Researcher: The target is a DUF4176 domain-containing protein from Bacillota.

Target sequence: MIPLEMPSLLPLGSVVTLKEGSKRIMIIGRLQRDKQTGEWFDYAAVLWPEGLIRSDRVFLFNQEDIRLIHFIGLQDRYEFEFRSVLEEKWKELEQEDKQ

Starting nanobody, numbered sequentially like the target: EVQLVESGGGVVQPGGSLRLSCAASGFLFRYYLVYWYRQAAGIERELIASINRFGKIKYVDSVKGRFTISRDNSENTMYLQMNSLRAEDTGLYYCARRHLFVLLSPSSSIEENMYWGQGTLVTVSS

A model of the two together, with the target as the first chain:
Amino acid sequence: MIPLEMPSLLPLGSVVTLKEGSKRIMIIGRLQRDKQTGEWFDYAAVLWPEGLIRSDRVFLFNQEDIRLIHFIGLQDRYEFEFRSVLEEKWKELEQEDKQ
Amino acid sequence: EVQLVESGGGVVQPGGSLRLSCAASGFLFRYYLVYWYRQAAGIERELIASINRFGKIKYVDSVKGRFTISRDNSENTMYLQMNSLRAEDTGLYYCARRHLFVLLSPSSSIEENMYWGQGTLVTVSS
Repeated sequence: MIPLEMPSLLPLGSVVTLKEGSKRIMIIGRLQRDKQTGEWFDYAAVLWPEGLIRSDRVFLFNQEDIRLIHFIGLQDRYEFEFRSVLEEKWKELEQEDKQ
Repeated sequence: EVQLVESGGGVVQPGGSLRLSCAASGFLFRYYLVYWYRQAAGIERELIASINRFGKIKYVDSVKGRFTISRDNSENTMYLQMNSLRAEDTGLYYCARRHLFVLLSPSSSIEENMYWGQGTLVTVSS
């Protein structure tokens, strides 16, 4: 049995390709909730380089869906501090859903 | 390629039981919210149960207490144990997983954003 592991979250602006696709996408959100289902995802992204040209298209996915990382976004003191907040929230969500 | 294959459907009498299976391939099953839907003739598909990557389960009221969803991540398989079956449970049962993208438009249907299996037929008749 392989347990779920808390991911080391990529910073905003990171550009990746998913296992289920070939297009590059740029991370614009982390710990995003799909309001139709209530499910939490590690990331939200938009097409690179297009961005939100089509305002109705956002990719929701988890760390394990990533095939390639093409670019890692800005990582500074502020990003590391906020990443820690998100990682604590991830643990809270996991504990909540296991009950 | 994402694939979902349902099995276990059949003909049973009212009050009977069936266990449905959904075999998943082409993705890391353990990390995904997966759903059971059903569709009676002439009606839109109805969500009946879901189980997320952490194991949180939701049911619609009409099946609570009678149906049990579960998942076996080591076998990439989701199950639906259906007990106390009624005639109104007759229909085609589908498993589903959401696409990796979501439309932001409030008019988009959830069905347009799903990978679907082929379905397995459940008939409850006397």

Modeller: All structures and binding outcomes here are computed predictions, not measurements.

Researcher: The first mutant has lysine in place of Arg53 in CDR2 and proline in place of Leu103 in CDR3. Arg53 contacts target Leu4 and Asn62 and forms a salt bridge with Asp42, while Leu103 grazes target Asp56. What happens?

Modeller: Predicted binding is improved, and this becomes the parent. Both new residues make only faint contact, but binder Phe101 and Asn113 gain hydrogen bonds to target Arg57. Proline may steady the loop, though neither mutation can be credited alone.

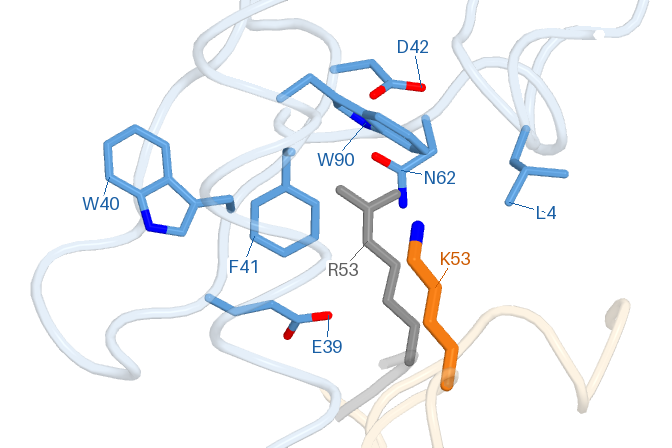
Lysine (orange) in place of Arg53 (gray), with target residues including Asp42 and Asn62 (blue). The close-ups each come from a single predicted structure, whose polar contacts are dashed; the description keeps to bonds found in a majority of the models.

Researcher: What about tyrosine in place of Val102? This CDR3 valine pairs with the backbone of target Val58 and rests against Leu60.

Modeller: The mutant is expected to be a much weaker binder. No reliable complex emerges, perhaps because the ring is too bulky beside the paired backbones.

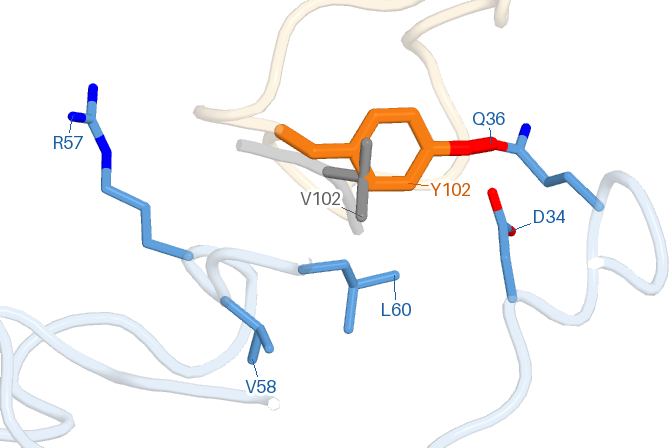
Tyrosine in place of Val102, with target Val58 and Leu60.

Researcher: And aspartate in place of Phe101, which lies along target Arg57, Val58 and Phe59?

Modeller: Predicted binding is reduced. The binder shifts, and the aspartate forms a salt bridge with target Lys23. That probably fails to repay the lost aromatic packing.

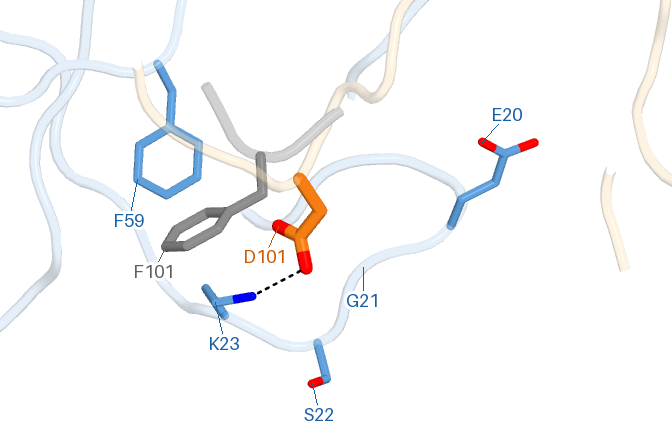
Aspartate in place of Phe101, with target Gly21 and Lys23 and the old binder overlaid on the new pose.

Researcher: Next is tryptophan in place of Arg97, the CDR3 residue salt-bridged to target Glu20.

Modeller: The predicted effect is strongly negative, with no dependable placement of the binder. Either lost charge or added bulk could be responsible.

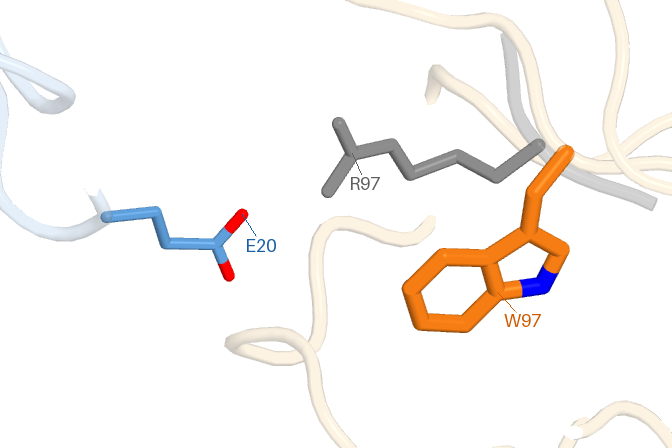
Tryptophan in place of Arg97, with target Glu20.

Researcher: What does asparagine in place of Arg97 do opposite that same glutamate?

Modeller: It too is a far poorer predicted binder, without a settled pose. Since a small polar residue fares like a large aromatic one, this parent probably needs the positive charge.

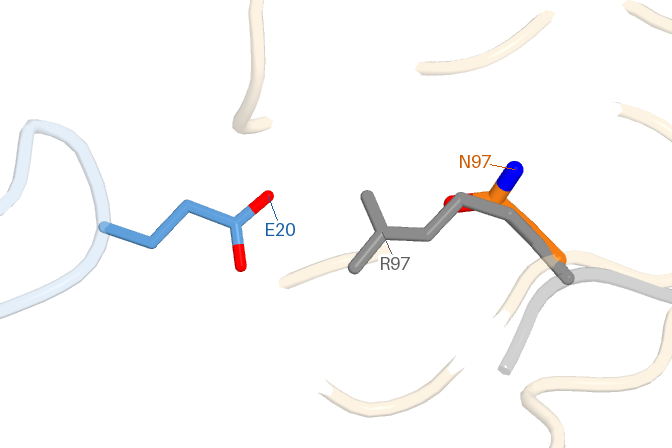
Asparagine in place of Arg97, with target Glu20.

Researcher: Now CDR3 takes histidine in place of Arg98, phenylalanine in place of Leu100 and methionine in place of Ser108. Arg98 and Leu100 bond to the backbone of target Leu60 and touch Phe41 and Glu20 respectively. Ser108 bonds to target Gln36.

Modeller: Together they are predicted to diminish binding sharply. No convincing complex forms. The new rings may fit poorly against the target strand, but their effects cannot be separated.

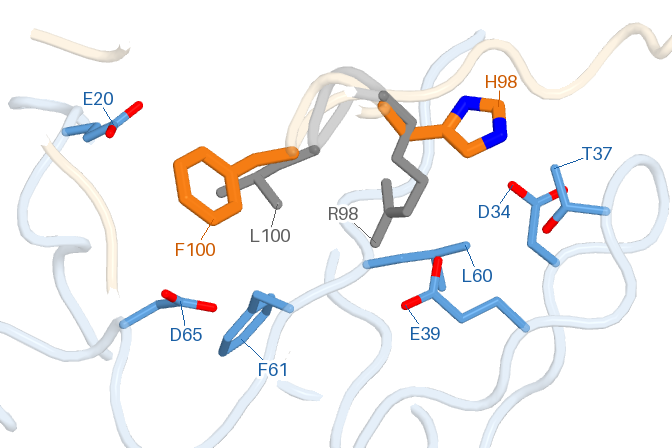
Phenylalanine in place of Leu100 and histidine in place of Arg98, with target Glu20, Asp34 and Leu60.

Researcher: How about tryptophan in place of Val102, valine in place of Leu104 and valine in place of Ser108? The old backbones bond to target Val58, Asp56 and Gln36 respectively.

Modeller: Predicted binding is greatly reduced, and the pose is uncertain. As with tyrosine, a large ring at binder position 102 is a plausible cause.

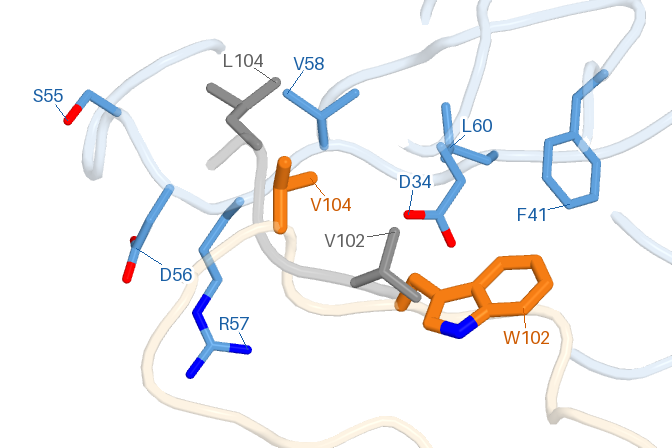
Tryptophan in place of Val102 and valine in place of Leu104, with target Asp56, Val58 and Leu60.

Researcher: Consider arginine in place of Tyr32, glycine in place of Leu100 and leucine in place of Asn113. The originals hydrogen-bond to target Asp65, Leu60 and Arg57 respectively.

Modeller: This is a much poorer predicted binder, with no trustworthy arrangement. Lost side-chain hydrogen bonds and a looser CDR3 could both contribute.

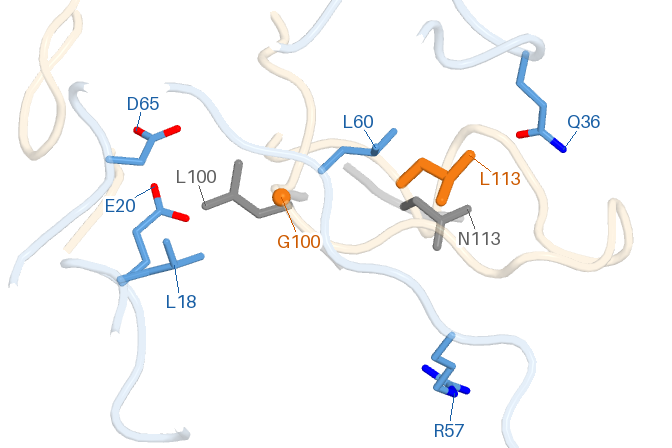
Glycine in place of Leu100 and leucine in place of Asn113, with target Glu20, Arg57 and Leu60.

Researcher: And glycine in place of Phe101 with glycine in place of Ser107? The phenylalanine covers target Arg57 through Phe59, while the serine brushes Asp56.

Modeller: The predicted effect is negative. Gly101 hardly reaches the target, Gly107 has no lasting contact, and binder Arg98 and Asn113 lose hydrogen bonds. Less packing and more flexibility are likely reasons.

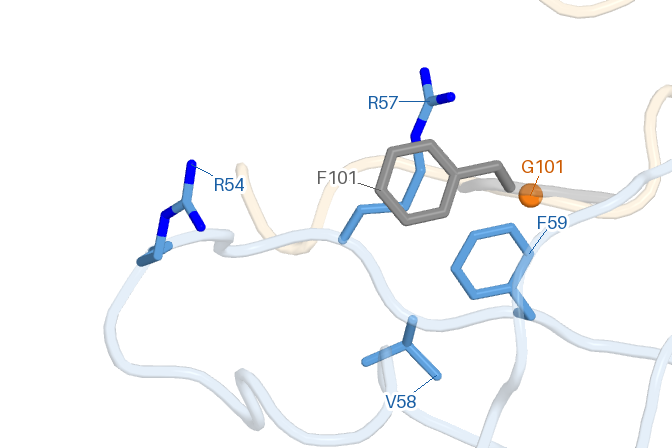
Glycine in place of Phe101, with target Arg57, Val58 and Phe59.

Researcher: What of tyrosine in place of Leu33, aspartate in place of Val102 and serine in place of Asn113? The old residues meet target Glu39, Leu60 and Arg57 respectively.

Modeller: A much weaker binder is expected, and no clear pose emerges. A charge beside the target's hydrophobic Val58 and Leu60 may be part of the cost.

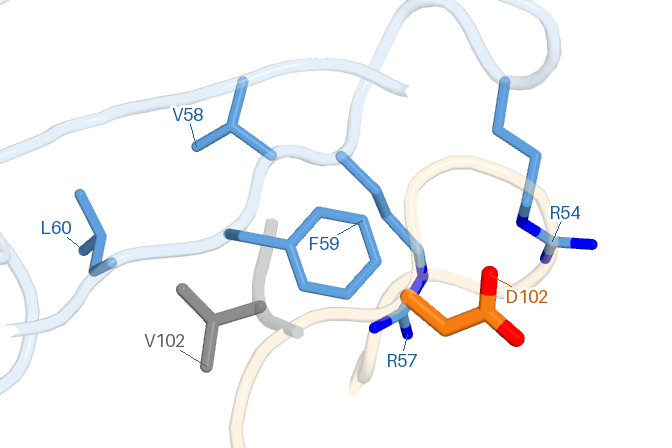
Aspartate in place of Val102, overlaid on the parent's pose, with target Val58 and Leu60.

Researcher: Next come glutamine in place of Leu33, alanine in place of Leu100 and threonine in place of Ser108. Leu33, in CDR1, leans on target Glu39. Leu100 contacts target Glu20 and Leu60, and Ser108 bonds to target Gln36.

Modeller: These are predicted to boost binding, and all carry forward into the new parent. Gln33 hydrogen-bonds to target Thr37 and Glu39, Ala100 sits against target Asp65, and Thr108 makes no steady contact. The pose shifts, giving CDR1 new contacts with target Leu4, Glu5 and Glu64, although binder Arg97 loses its salt bridge. Glutamine may suit this polar patch better than leucine, but its contribution is not isolated.

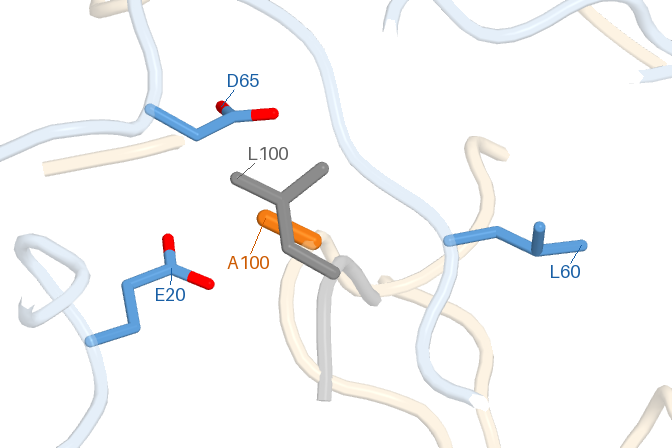
Alanine in place of Leu100, with target Glu20, Leu60 and Asp65 and the old binder overlaid on the new pose.

Researcher: What follows from phenylalanine in place of Tyr32, alanine in place of Pro103 and aspartate in place of Tyr115? Tyr32 hydrogen-bonds to target Glu64 and Asp65, Pro103 rests on target Phe59, and Tyr115 bonds to target Glu20.

Modeller: Predicted binding is sharply reduced. Phe32 only packs against target Glu64, Ala103 skims target Arg57 and Val58, and Asp115 loses contact. The acidic target residues probably favor the tyrosine hydroxyls, and the proline's packing may matter too.

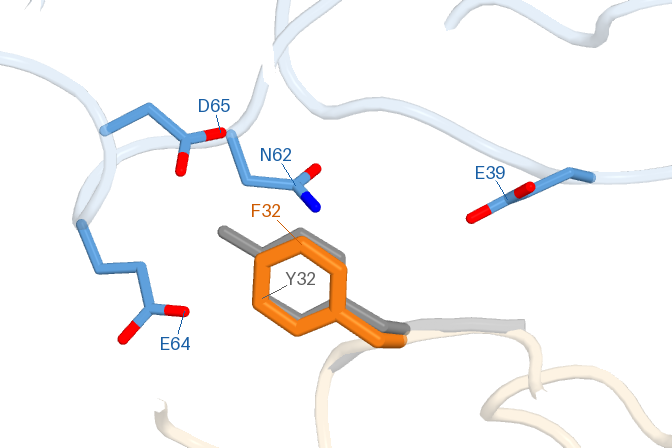
Phenylalanine in place of Tyr32, with target Asn62, Glu64 and Asp65.

Researcher: And threonine in place of Leu28? This CDR1 leucine lies against target Glu64 and bonds to it through its backbone.

Modeller: The mutant is expected to be a stronger binder and becomes the parent. Threonine keeps the backbone bond and adds a side-chain hydrogen bond to that glutamate, while binder Tyr32 loses its own bond to it. A hydroxyl likely suits the carboxylate better than a hydrocarbon does.

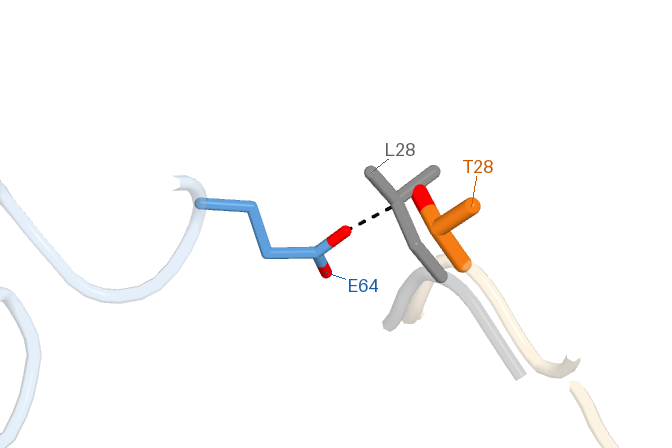
Threonine in place of Leu28, with target Glu64.

Researcher: How about threonine in place of Arg30, which rests against target Leu4?

Modeller: The predicted effect is strongly negative. Threonine scarcely reaches that leucine, and binder Tyr31, Leu104 and Ile110 lose contacts, despite gains elsewhere. Arginine's long aliphatic stem probably supplies packing that threonine cannot.

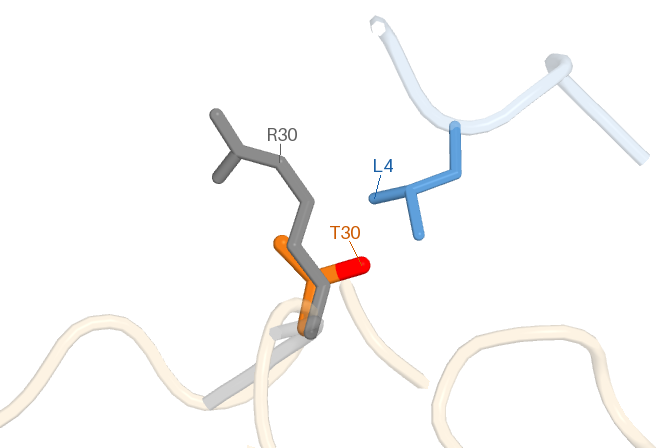
Threonine in place of Arg30, with target Leu4.

Researcher: Now isoleucine in place of Gln33 and tyrosine in place of Arg98. Gln33 bonds to target Thr37 and Glu39. In this parent, Arg98 bonds to target Thr37 and forms a salt bridge with Asp34.

Modeller: That is a far poorer predicted binder, lacking a credible pose. This acidic patch seems to prefer polar and positive partners.

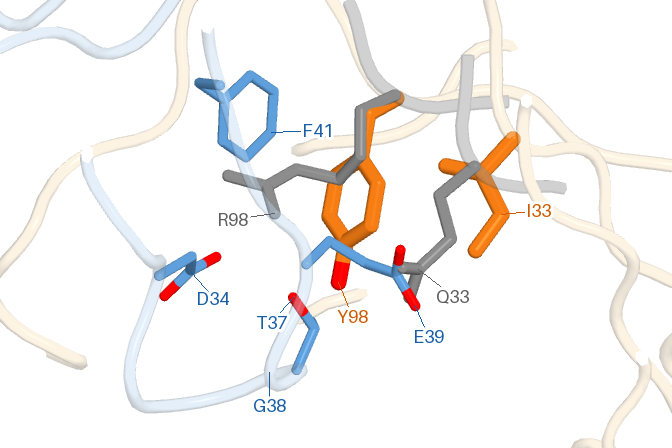
Tyrosine in place of Arg98 and isoleucine in place of Gln33, with target Asp34, Thr37 and Glu39.

Researcher: What about histidine in place of Tyr31, arginine in place of Lys53 and threonine in place of Pro103? Tyr31 packs against target Leu4, Pro7 and Trp90. Lys53 now contacts target Leu4, Trp40 and Asp42, and Pro103 meets target Phe59.

Modeller: Predicted binding is reduced. His31 bonds to target Glu64 but gives up the tyrosine's packing, Arg53 keeps the salt bridge to target Asp42, and Thr103 only grazes target Asp56. Lost hydrophobic contact may outweigh the new hydrogen bonds.

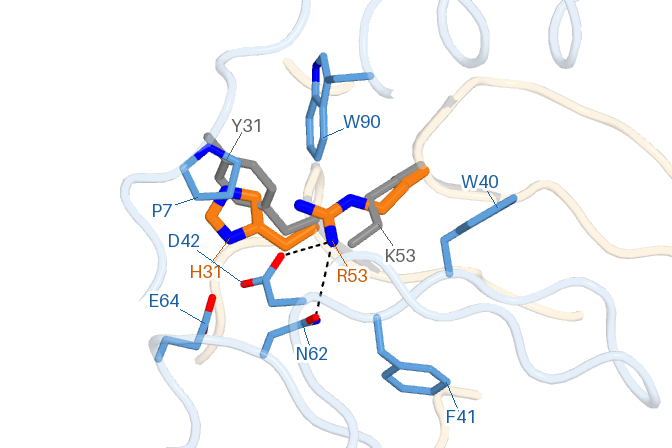
Arginine in place of Lys53 and histidine in place of Tyr31, with target Asp42, Glu64 and Trp90.

Researcher: And lysine in place of Gln33 with arginine in place of Lys53? The old residues hydrogen-bond to the backbones of target Thr37 and Trp40 respectively.

Modeller: The pair is predicted to diminish binding greatly, leaving no well-defined complex. Lysine might seem to complement target Glu39, but fit may matter more than charge here.

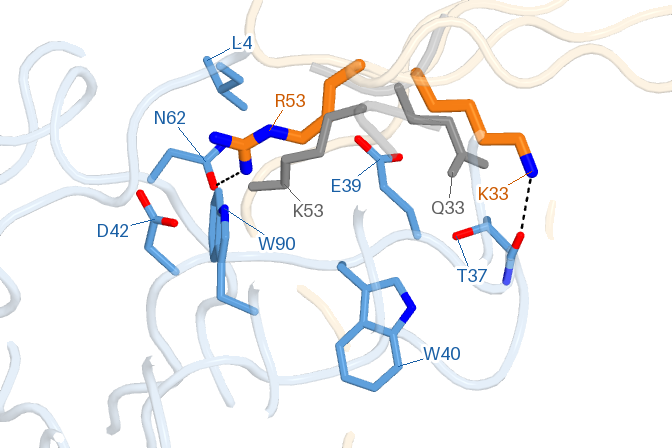
Arginine in place of Lys53 and lysine in place of Gln33, with target Glu39, Trp40 and Asp42.

Researcher: Consider histidine in place of Tyr31, threonine in place of Ile57 and tryptophan in place of Phe101. Tyr31 covers the patch around target Leu4, Ile57 pairs with the backbone of target Lys98, and Phe101 touches target Leu18 and Phe59.

Modeller: A weaker binder is expected. Trp101 adds contact with target Ile25, but Thr57 disengages and His31 again lacks the tyrosine's packing. Those losses probably exceed the gain.

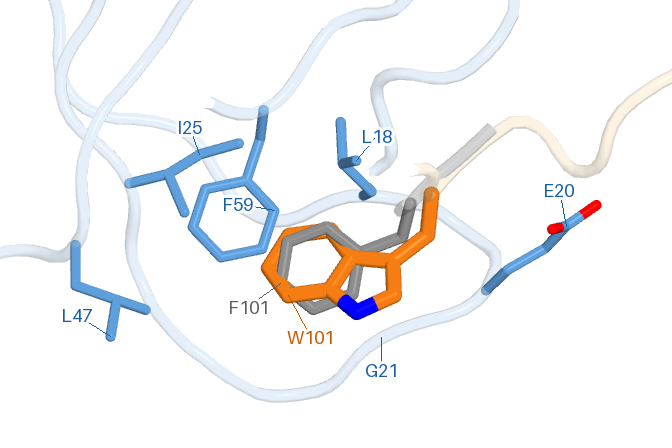
Tryptophan in place of Phe101, with target Leu18, Ile25 and Phe59.

Researcher: What of phenylalanine in place of Lys53, tyrosine in place of Phe101 and valine in place of Ile110? Lys53 pairs with target Asp42, Phe101 lies on target Leu18 and Phe59, and Ile110 meets target Gln36 and Thr37.

Modeller: Predicted binding is much reduced, and the binder cannot be placed reliably. Losing the salt bridge is one possible cause, but there are no contacts to confirm it.

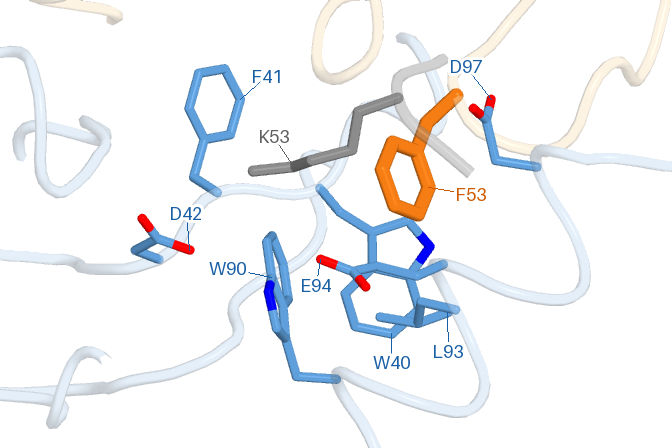
Phenylalanine in place of Lys53, with target Trp40, Asp42 and Trp90.

Researcher: Which design is best overall?

Modeller: The current parent, carrying Thr28, Gln33, Lys53, Ala100, Pro103 and Thr108. It is a far better predicted binder than the start, with moderate confidence in its interface.

Final sequence: EVQLVESGGGVVQPGGSLRLSCAASGFTFRYYQVYWYRQAAGIERELIASINKFGKIKYVDSVKGRFTISRDNSENTMYLQMNSLRAEDTGLYYCARRHAFVPLSPSTSIEENMYWGQGTLVTVSS

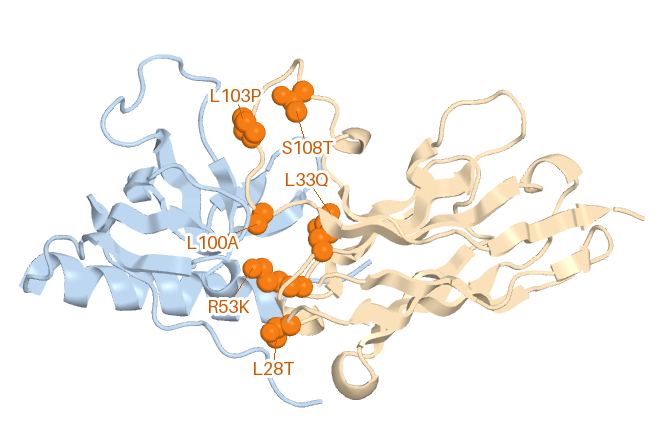
The final complex, with the target pale blue, the binder pale orange and the mutated side chains as orange spheres.

Researcher: What does this target want from a binder?

Modeller: The predictions favor hydrogen-bond donors and positive charges facing its acidic residues. The binder's Thr28, Tyr32 and Tyr115 offer hydroxyls to target Glu64, Asp65 and Glu20, and its neutral Gln33 meets target Thr37 and Glu39. Binder Lys53, Arg97 and Arg98 form salt bridges with target Asp42, Glu20 and Asp34, the Arg97 bridge being present again in the final design.

They also favor hydrophobic packing, with binder Arg30, Tyr31 and Phe54 on the patch around target Leu4 and Trp90. Binder Phe101, Pro103 and Leu104 lie along target Val58 through Leu60, where the backbones also pair.

They disfavor replacing binder Arg97, shortening Arg30, or putting aspartate at position 101 or a large ring at 102. Histidine at binder position 31 and glycines in CDR3 also look unfavorable, though that evidence comes only from combined mutations.